User: The target is a bacterial nucleotidyltransferase substrate binding protein.

Target sequence: MNEMLNDKLANFSKALFRLKEGLLESGYALCLDGTLQRFEFTFETAWKAMKKFLLVEGFDCASPRDCLKKAFQSGYIKNEKIWLDMVKDRNLSSRIYDEKDAKAIYDRVKENYENEFEKLEVFLKEKIKTL

Starting antibody Fv: VH: EVQLVESGGGLVQPGRSLRLSCAASGFTFSSYIMHWARQVPGKGLEWVSGIVADGGLKEYADSVKGRFAMSRDNAKNSLYLEMNSLRTEDTALYYCAKDSDESDYFDDNDFDVWGQGTTVTVSS VL: DIQMTQSPSSLSASVGDRVTITCRASQSSYGDASWYQQKPGKAPKLLINSDGILQSGVPPWFSGSGSGTDFTLTISSLQPEDFATYYCQQLFMRTITFGQGTKVEIK

Modelled complex:
């Protein structure tokens, strides 16, 4: 049970590390698709981690939006709006759009979403000690 | 009772096309992600493709990408697979499957209802 | 696409035996494995979902465990109706991969 939570947290932490790496490397700034794929993976590992943590606490959720609502109500995240924006952007990034749309998502990841992921990682690292 | 009934299978020559259909009943078809899977006789299962509830996102296995096109008609509770440039290795029993997920993204991998399948044979 | 490797590919067992089937993914994914049972001439049946939850009508002697790249289906006391082929399955990004299957036969 704690092994399952540790695994989900480790997957999220690894994905977040890769995303941060992509956002900071000047040599990869021109590869928007690769950075957006890392964003998608980071978001997927994040919400699946929250889903598993919530399940251990007795809350069942089936979709990202439902899990984000319960995560907000349970204090896992403080800004539900930004996380719901992530859902929209994850869905947009999986559909092939032009470079302008990709750059807009990239900017939101860099300016807003990365910081939210870091806050969640800190919270989960502390939360797992009490579960 | 939730049911999925596949149709449209048959014998075709390599390089030709075939269209499969899946009729859904007993659930709100327009709310669920749907999939095609296949199984060569005596062999294992292979996922073929998936489509989100509104049809806005589709994904394909590498083995069929560029040749197969999945679609849905939510008004008719029907799922379709258009198979082009068929090869002998596409010979299989084709299943329609319902995902448990009501998302507009591929968020889980739980196929909770399956049809009985329709056979496609690609042979010269 | 990720690869899912099941072990063993087949096994023989007696009624009452404990049976363990393993599934290994080529990459760690954000989803857990789900497990399916298939009897000859029948469509696959979902046994255990990706959250490790037994599905309605599935006997309590089935269980799923594992994390990361390694997943296990356990049949704690094999019954006559459990002789079948078992498949693991996982989602990675937006694509799905089944294991190659494990056939459980009567000894």
């Amino acid at each position: 049970m704690n092994e399952m939570l540790n695994d989900k947290l480790a997957n999220f932490s690894k994905a977040l590390f890769r995303l941060k790496e992509g956002l900071l490397e000047s040599g990869y700034a021109l590869c928007l698709d690769g950075t957006l794929q890392r964003f998608e993976f980071t978001f997927e590992t994040a919400w699946k981690a929250m889903k598993k943590f919530l399940l251990v606490e007795g809350f069942d959720c089936a979709s990202p939006r439902d899990c984000l609502k319960k995560a907000f109500q349970s204090g896992y995240i403080k800004n539900e709006k930004i996380w719901l924006d992530m859902v929209k952007d994850r869905n947009l990034s999986s559909r092939i759009y032009d470079e302008k749309d990709a750059k807009a998502i990239y900017d939101r990841v860099k300016e807003n979403y990365e910081n939210e992921f870091e806050k969640l990682e800190v919270f989960l690292k502390e939360k797992i000690k009490t579960l | 009772e939730v049911q999925l009934v596949e149709s449209g299978g048959g014998l075709v020559q390599p390089g030709r096309s075939l269209r499969l259909s899946c009729a859904a009943s007993g659930f709100t078809f327009s709310s669920y992600i749907m999939h095609w899977a296949r199984q060569v006789p005596g062999k294992g299962l292979e996922w073929v493709s998936g489509i989100v509830a509104d049809g806005g996102l589709k994904e394909y296995a590498d083995s069929v990408k560029g040749r197969f096109a999945m679609s849905r008609d939510n008004a008719k509770n029907s799922l379709y697979l258009e198979m082009n440039s068929l090869r002998t290795e596409d010979t299989a029993l084709y299943y329609c499957a319902k995902d448990s997920d009501e998302s507009d993204y591929f968020d889980d991998n739980d196929f909770d209802v399956w049809g009985q399948g329709t056979t496609v044979t690609v042979s010269s | 696409d990720i690869q899912m490797t099941q072990s063993p590919s087949s096994l023989s067992a007696s009624v009452g035996d404990r049976v363990t089937i393993t599934c290994r993914a080529s990459q760690s994914s954000y989803g857990d494995a789900s497990w399916y049972q298939q009897k000859p001439g029948k469509a696959p049946k979902l046994l255990i979902n990706s959250d490790g939850i037994l599905q309605s009508g599935v006997p309590p002697w089935f269980s799923g465990s594992g994390s990361g790249t390694d997943f296990t289906l356990t049949i704690s006391s094999l019954q006559p109706e459990d002789f079948a082929t078992y498949y693991c399955q996982q989602l990675f990004m937006r694509t799905i991969t089944f294991g190659q299957g494990t056939k459980v036969e009567i000894k």

Reply: All structures and binding outcomes here are computed predictions, not laboratory measurements.

User: Number each chain sequentially, with H: for heavy, L: for light and no prefix for the target. Should the L:phenylalanine 92 to tyrosine mutant bind worse than the starting design?

Reply: No, it should bind about the same, so the start remains the running best. L:Phe92, in CDR-L3, rests against Phe41. Tyrosine keeps the aromatic ring and makes a lighter contact, apparently at little cost.

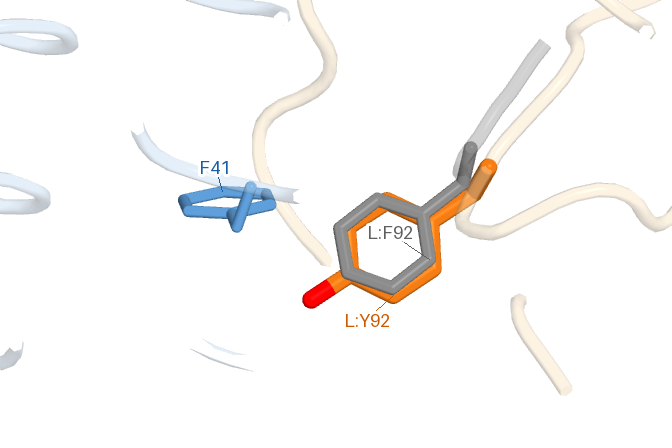
L:Phenylalanine 92 to tyrosine beside Phe41, with the old side chain gray, the new orange and the target blue. Here and below, any dashes link polar atoms that lie close in one sampled model; the text goes by what most predictions agree on, which may be fewer bonds.

User: Estimate the effect of H:aspartate 104 to glycine, H:aspartate 107 to serine, L:serine 28 to proline and L:phenylalanine 92 to methionine.

Reply: They likely impair binding greatly. The CDR-H3 aspartates form salt bridges, H:Asp104 with Arg65 and H:Asp107 with Arg90, while L:Ser28 hydrogen-bonds to Asn11 and L:Phe92 meets Phe41. The mutant cannot be placed reliably, so lost charge pairing is only one possible cause.

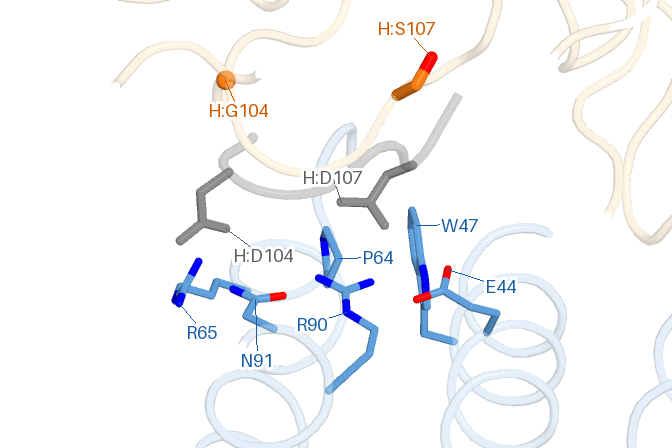
H:Aspartate 107 to serine and H:aspartate 104 to glycine, overlaid on the earlier pose with Glu44, Trp47, Pro64, Arg65, Arg90 and Asn91.

User: What's the outcome of H:aspartate 54 to serine, H:leucine 57 to phenylalanine, L:serine 29 to alanine and L:methionine 93 to valine?

Reply: A large predicted reduction in binding. Beforehand, H:Asp54 grazes Arg95, H:Leu57 lies against Ser94, the L:Ser29 backbone bonds to Asn11, and L:Met93 contacts Phe41. The new pose is too uncertain to show which edit matters.

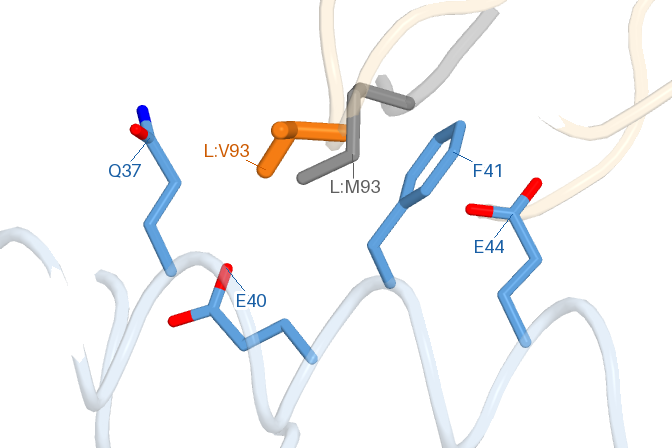
L:Methionine 93 to valine, with Gln37, Glu40, Phe41 and Glu44.

User: Is binding enhanced by H:aspartate 104 to asparagine with H:tyrosine 105 to phenylalanine?

Reply: No, it is predicted to diminish. Both edits preserve shape, but they remove the charge that pairs with Arg65 and the hydroxyl suited to bonding with Glu40. Either loss could matter, and there is no dependable pose to separate them.

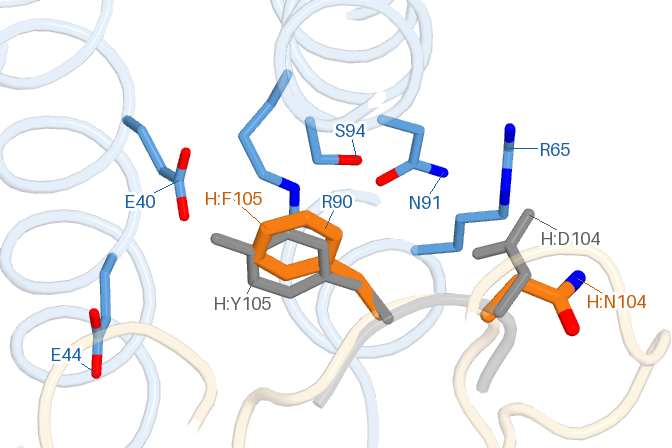
H:Tyrosine 105 to phenylalanine and H:aspartate 104 to asparagine, with Glu40, Arg65, Arg90 and Asn91.

User: Summarise the consequence of H:glycine 56 to glutamine with H:tyrosine 105 to aspartate.

Reply: Greatly reduced predicted binding. Originally the H:Gly56 backbone bonds to Arg95, and H:Tyr105 lies along Arg90 and Asn91. Aspartate removes that ring and could be repelled by Glu40, though the mutant's placement is uncertain.

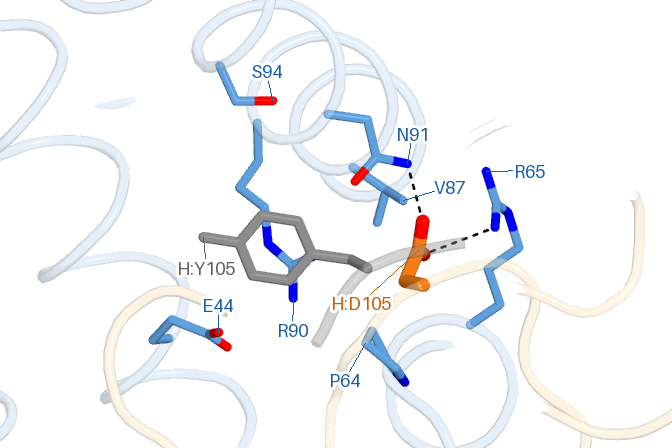
H:Tyrosine 105 to aspartate, with Glu44, Arg65, Arg90, Asn91 and Ser94.

User: Is the L:tyrosine 30 to lysine mutant predicted to be the better binder?

Reply: No, predicted worse. This CDR-L1 tyrosine nestles among Phe41, Glu44, Thr45 and Lys48, with a backbone bond to Lys8. Lysine keeps only Phe41 and Glu44. It forms a salt bridge with Glu44, and H:Asp54 gains one with Arg95, but these seem not to replace the ring's broad packing.

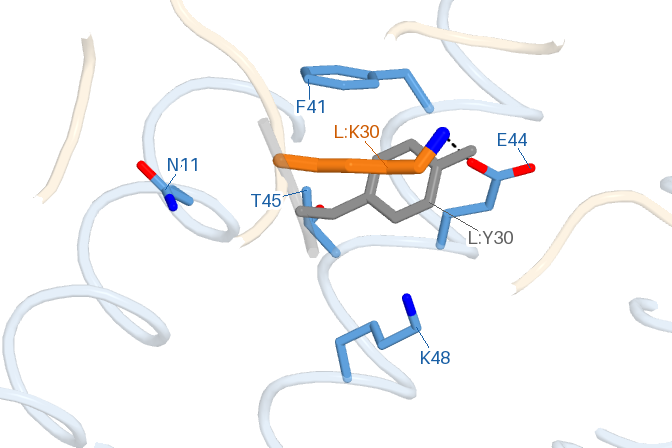
L:Tyrosine 30 to lysine, with Asn11, Phe41, Glu44, Thr45 and Lys48.

User: Take H:aspartate 104 to glutamate, H:tyrosine 105 to glycine, L:tyrosine 30 to serine and L:arginine 94 to asparagine. Should this bind worse than the running best?

Reply: Yes, it is predicted to be far worse. Two interface rings disappear, along with the L:Arg94 charge that pairs with Glu40. No trustworthy pose emerges, plausibly because several anchors go at once.

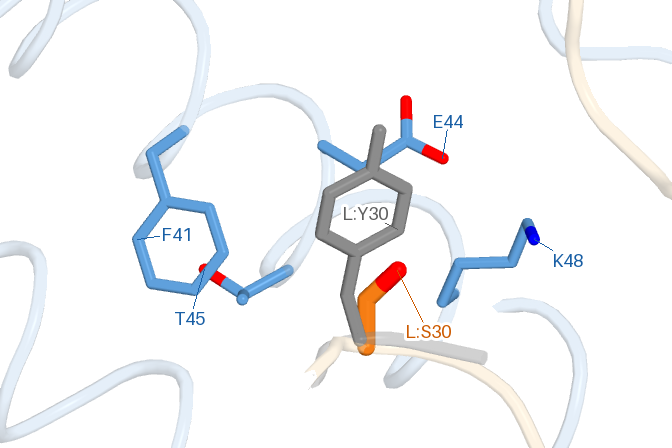
L:Tyrosine 30 to serine, with Phe41, Glu44, Thr45 and Lys48.

User: Estimate the effect of H:leucine 57 to alanine with L:phenylalanine 92 to tyrosine.

Reply: They likely improve binding, and both enter the running best. Alanine eases away from Ser94, its CDR-H2 neighbour H:Asp54 gains a salt bridge with Arg95, and L:Tyr92 stays against Phe41. H:Asp104 loses its bond to Asn91, and H:Asp107 its Pro64 contact. Since the tyrosine alone is neutral, the alanine probably helps, by itself or in combination, perhaps by letting its loop settle.

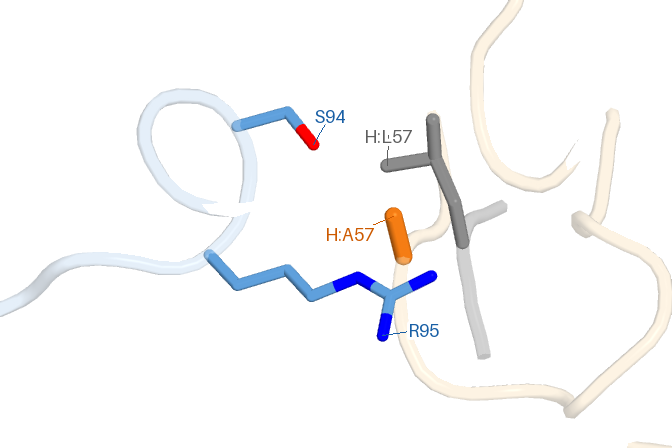
H:Leucine 57 to alanine, with Ser94 and Arg95.

User: What's the outcome of H:alanine 57 to threonine, H:aspartate 107 to tyrosine, L:tyrosine 30 to alanine and L:arginine 94 to methionine?

Reply: A large computed reduction in binding. Salt bridges to Arg90, Glu40 and Arg95 vanish, as does the H:Tyr105 bond to Glu40, and L:Ala30 falls short of Phe41. H:Tyr107 finds packing against Trp47, Ser63 and Pro64, which apparently cannot compensate.

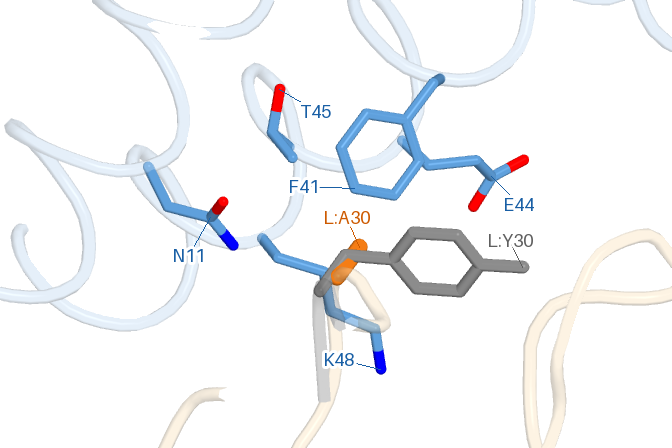
L:Tyrosine 30 to alanine, with Asn11, Phe41, Glu44, Thr45 and Lys48.

User: Is binding enhanced by H:aspartate 54 to glutamate with H:glycine 56 to glutamine?

Reply: No, it is expected to diminish. Glutamate keeps the charge but loses the Arg95 salt bridge, and H:Asp104 loses its backbone bond to that arginine. Glutamine, like glycine, only brushes Arg95. The longer acid or a less flexible loop may spoil the geometry.

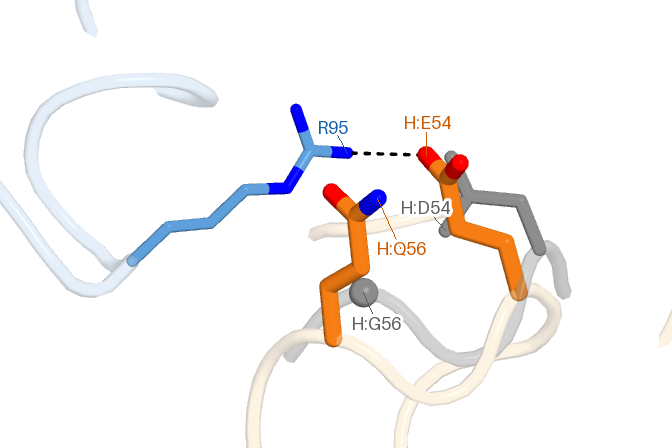
H:Aspartate 54 to glutamate and H:glycine 56 to glutamine, with Arg95.

User: Summarise the consequence of H:tyrosine 105 to tryptophan, H:aspartate 107 to serine, L:serine 28 to aspartate and L:tyrosine 92 to tryptophan.

Reply: Reduced predicted binding. The pose shifts, with H:Trp105 bonding to Glu44 instead of Glu40, and the salt bridges to Arg90 and Arg95 break. L:Asp28 pairs with Lys14, H:Asp104 pairs with Arg65 and L:Trp92 reaches Gln37, seemingly too little in exchange.

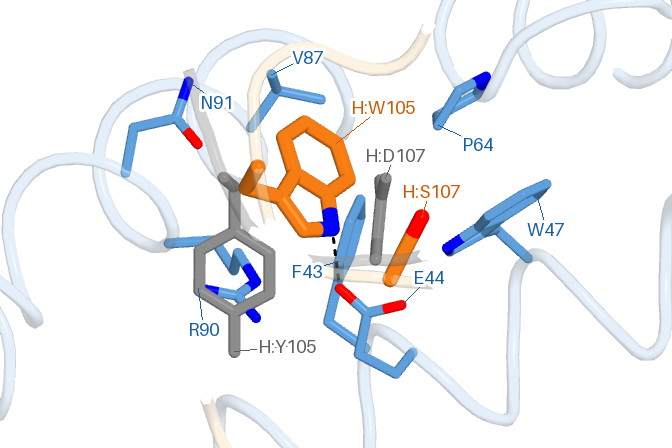
H:Tyrosine 105 to tryptophan and H:aspartate 107 to serine, with Phe43, Glu44, Trp47, Pro64 and Arg90.

User: Is H:tyrosine 105 to tryptophan alone predicted to give the better binder?

Reply: No, predicted far worse. Tyrosine hydrogen-bonds to Glu40 and fits among Glu44, Arg90, Asn91 and Ser94. With tryptophan the binder finds no convincing position, suggesting that a bulkier ring without the hydroxyl suits this site poorly.

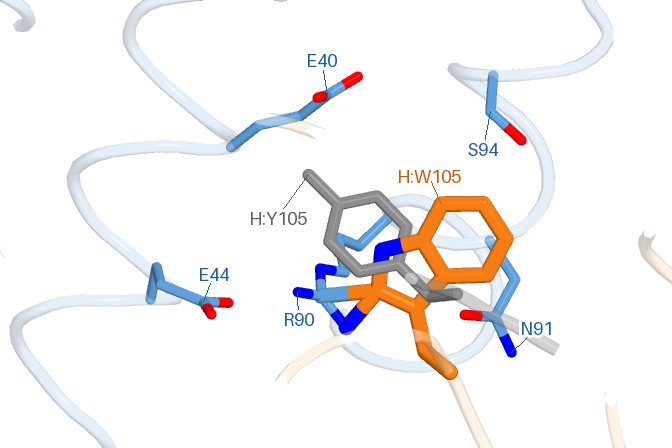
H:Tyrosine 105 to tryptophan, with Glu40, Glu44, Arg90, Asn91 and Ser94.

User: Consider H:aspartate 104 to tyrosine, H:aspartate 108 to asparagine, L:glycine 31 to aspartate and L:methionine 93 to arginine. Should this bind worse than the running best?

Reply: Yes, far worse in the predictions. L:Asp31 pairs with Lys8 and Lys48 but sits near the like-charged Glu44, while L:Asp32 loses its Lys8 bridge. Neither L:Arg93 nor L:Tyr92 retains the packing against Phe41. H:Tyr104 drops the backbone bond to Arg95, and H:Asn108 stays marginal. No single edit can be blamed.

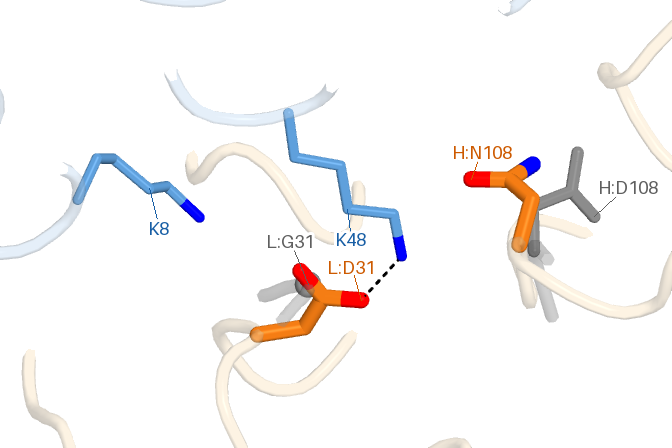
L:Glycine 31 to aspartate and H:aspartate 108 to asparagine, with Lys8 and Lys48.

User: Estimate the effect of L:glycine 31 to serine.

Reply: It likely improves binding and joins the running best. Glycine skims Lys8 and Lys48, and serine only Lys48. H:Tyr105 loses packing with Asn91, and L:Tyr30 with Lys48, so the contacts do not explain the gain.

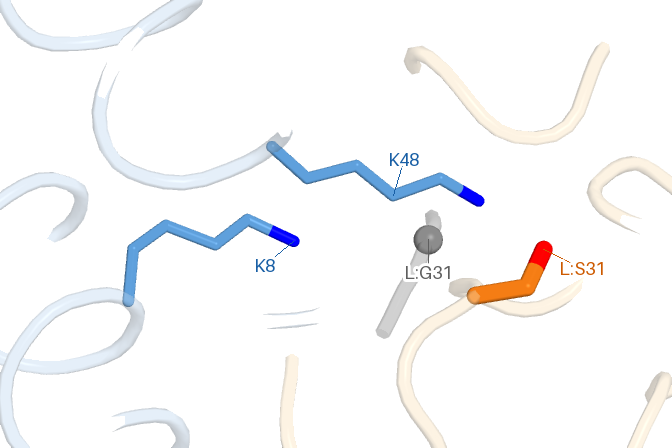
L:Glycine 31 to serine, with Lys8 and Lys48.

User: What's the outcome of H:serine 103 to alanine?

Reply: No meaningful predicted shift, so serine stays. Its faint contact with Arg90 disappears, while H:Asp107 comes to rest against Trp47. The hydroxyl appears to contribute little here.

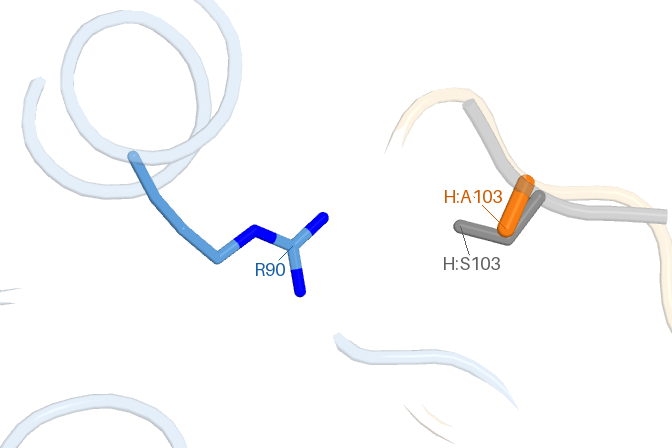
H:Serine 103 to alanine, with Arg90.

User: Is binding enhanced by H:alanine 53 to proline, H:aspartate 104 to leucine, H:aspartate 110 to asparagine and L:isoleucine 96 to valine?

Reply: Yes, predicted binding is enhanced, and all four are kept. H:Leu104 gives up the backbone bond to Arg95 and only grazes Asn91, Ser94 and Arg95. The other edited positions make no lasting target contact before or after. H:Asp107 gains packing with Trp47, and L:Arg94 bonds to the Ser93 backbone. The benefit may be indirect, through loop shape, and cannot be assigned to one edit.

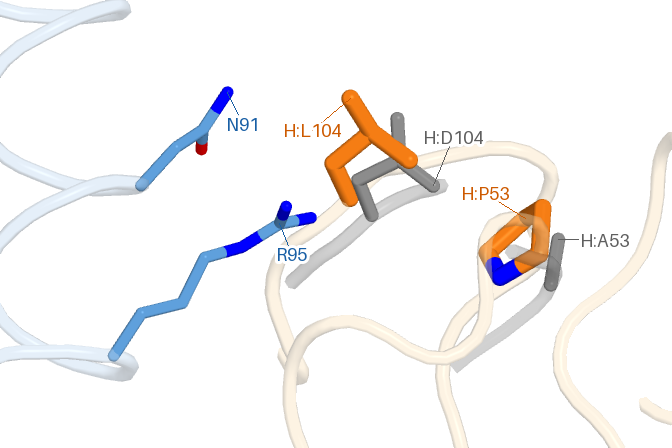
H:Aspartate 104 to leucine and H:alanine 53 to proline, with Asn91 and Arg95.

User: Which design is best overall?

Reply: This last mutant, which has a confidently modelled interface and is predicted to bind far better than the start. It carries H:Pro53, H:Ala57, H:Leu104, H:Asn110, L:Ser31, L:Tyr92 and L:Val96.

Final sequence: VH: EVQLVESGGGLVQPGRSLRLSCAASGFTFSSYIMHWARQVPGKGLEWVSGIVPDGGAKEYADSVKGRFAMSRDNAKNSLYLEMNSLRTEDTALYYCAKDSDESLYFDDNNFDVWGQGTTVTVSS VL: DIQMTQSPSSLSASVGDRVTITCRASQSSYSDASWYQQKPGKAPKLLINSDGILQSGVPPWFSGSGSGTDFTLTISSLQPEDFATYYCQQLYMRTVTFGQGTKVEIK

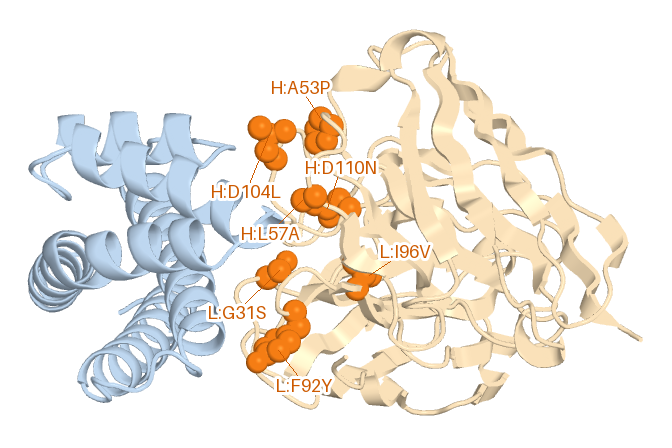
The final complex, target pale blue and binder pale orange, with side chains that differ from the start as orange spheres.

User: What does this target want from a binder?

Reply: The predictions favor two tyrosines against its helices: H:Tyr105 bonding to Glu40 beside Arg90, and L:Tyr30 covering Phe41, Glu44 and Thr45. L:Met93 and an aromatic ring at L:92 add hydrophobic cover for Phe41.

Around these, the favored design matches charges: H:Asp54 with Arg95, H:Asp107 with Arg90, L:Arg94 with Glu40, L:Asp32 with Lys8, and L:Asp51 with Lys51 and Lys52. None of these is edited alone, so their individual importance is inferred. Small side chains suit H:57 and L:31, and H:104 need not be acidic in the final setting.

The predictions disfavor tryptophan at H:105 and lysine at L:30 and, less specifically, combinations that strip away those salt bridges or uncover Phe41. A new salt bridge is no assurance of better predicted binding when it costs existing packing.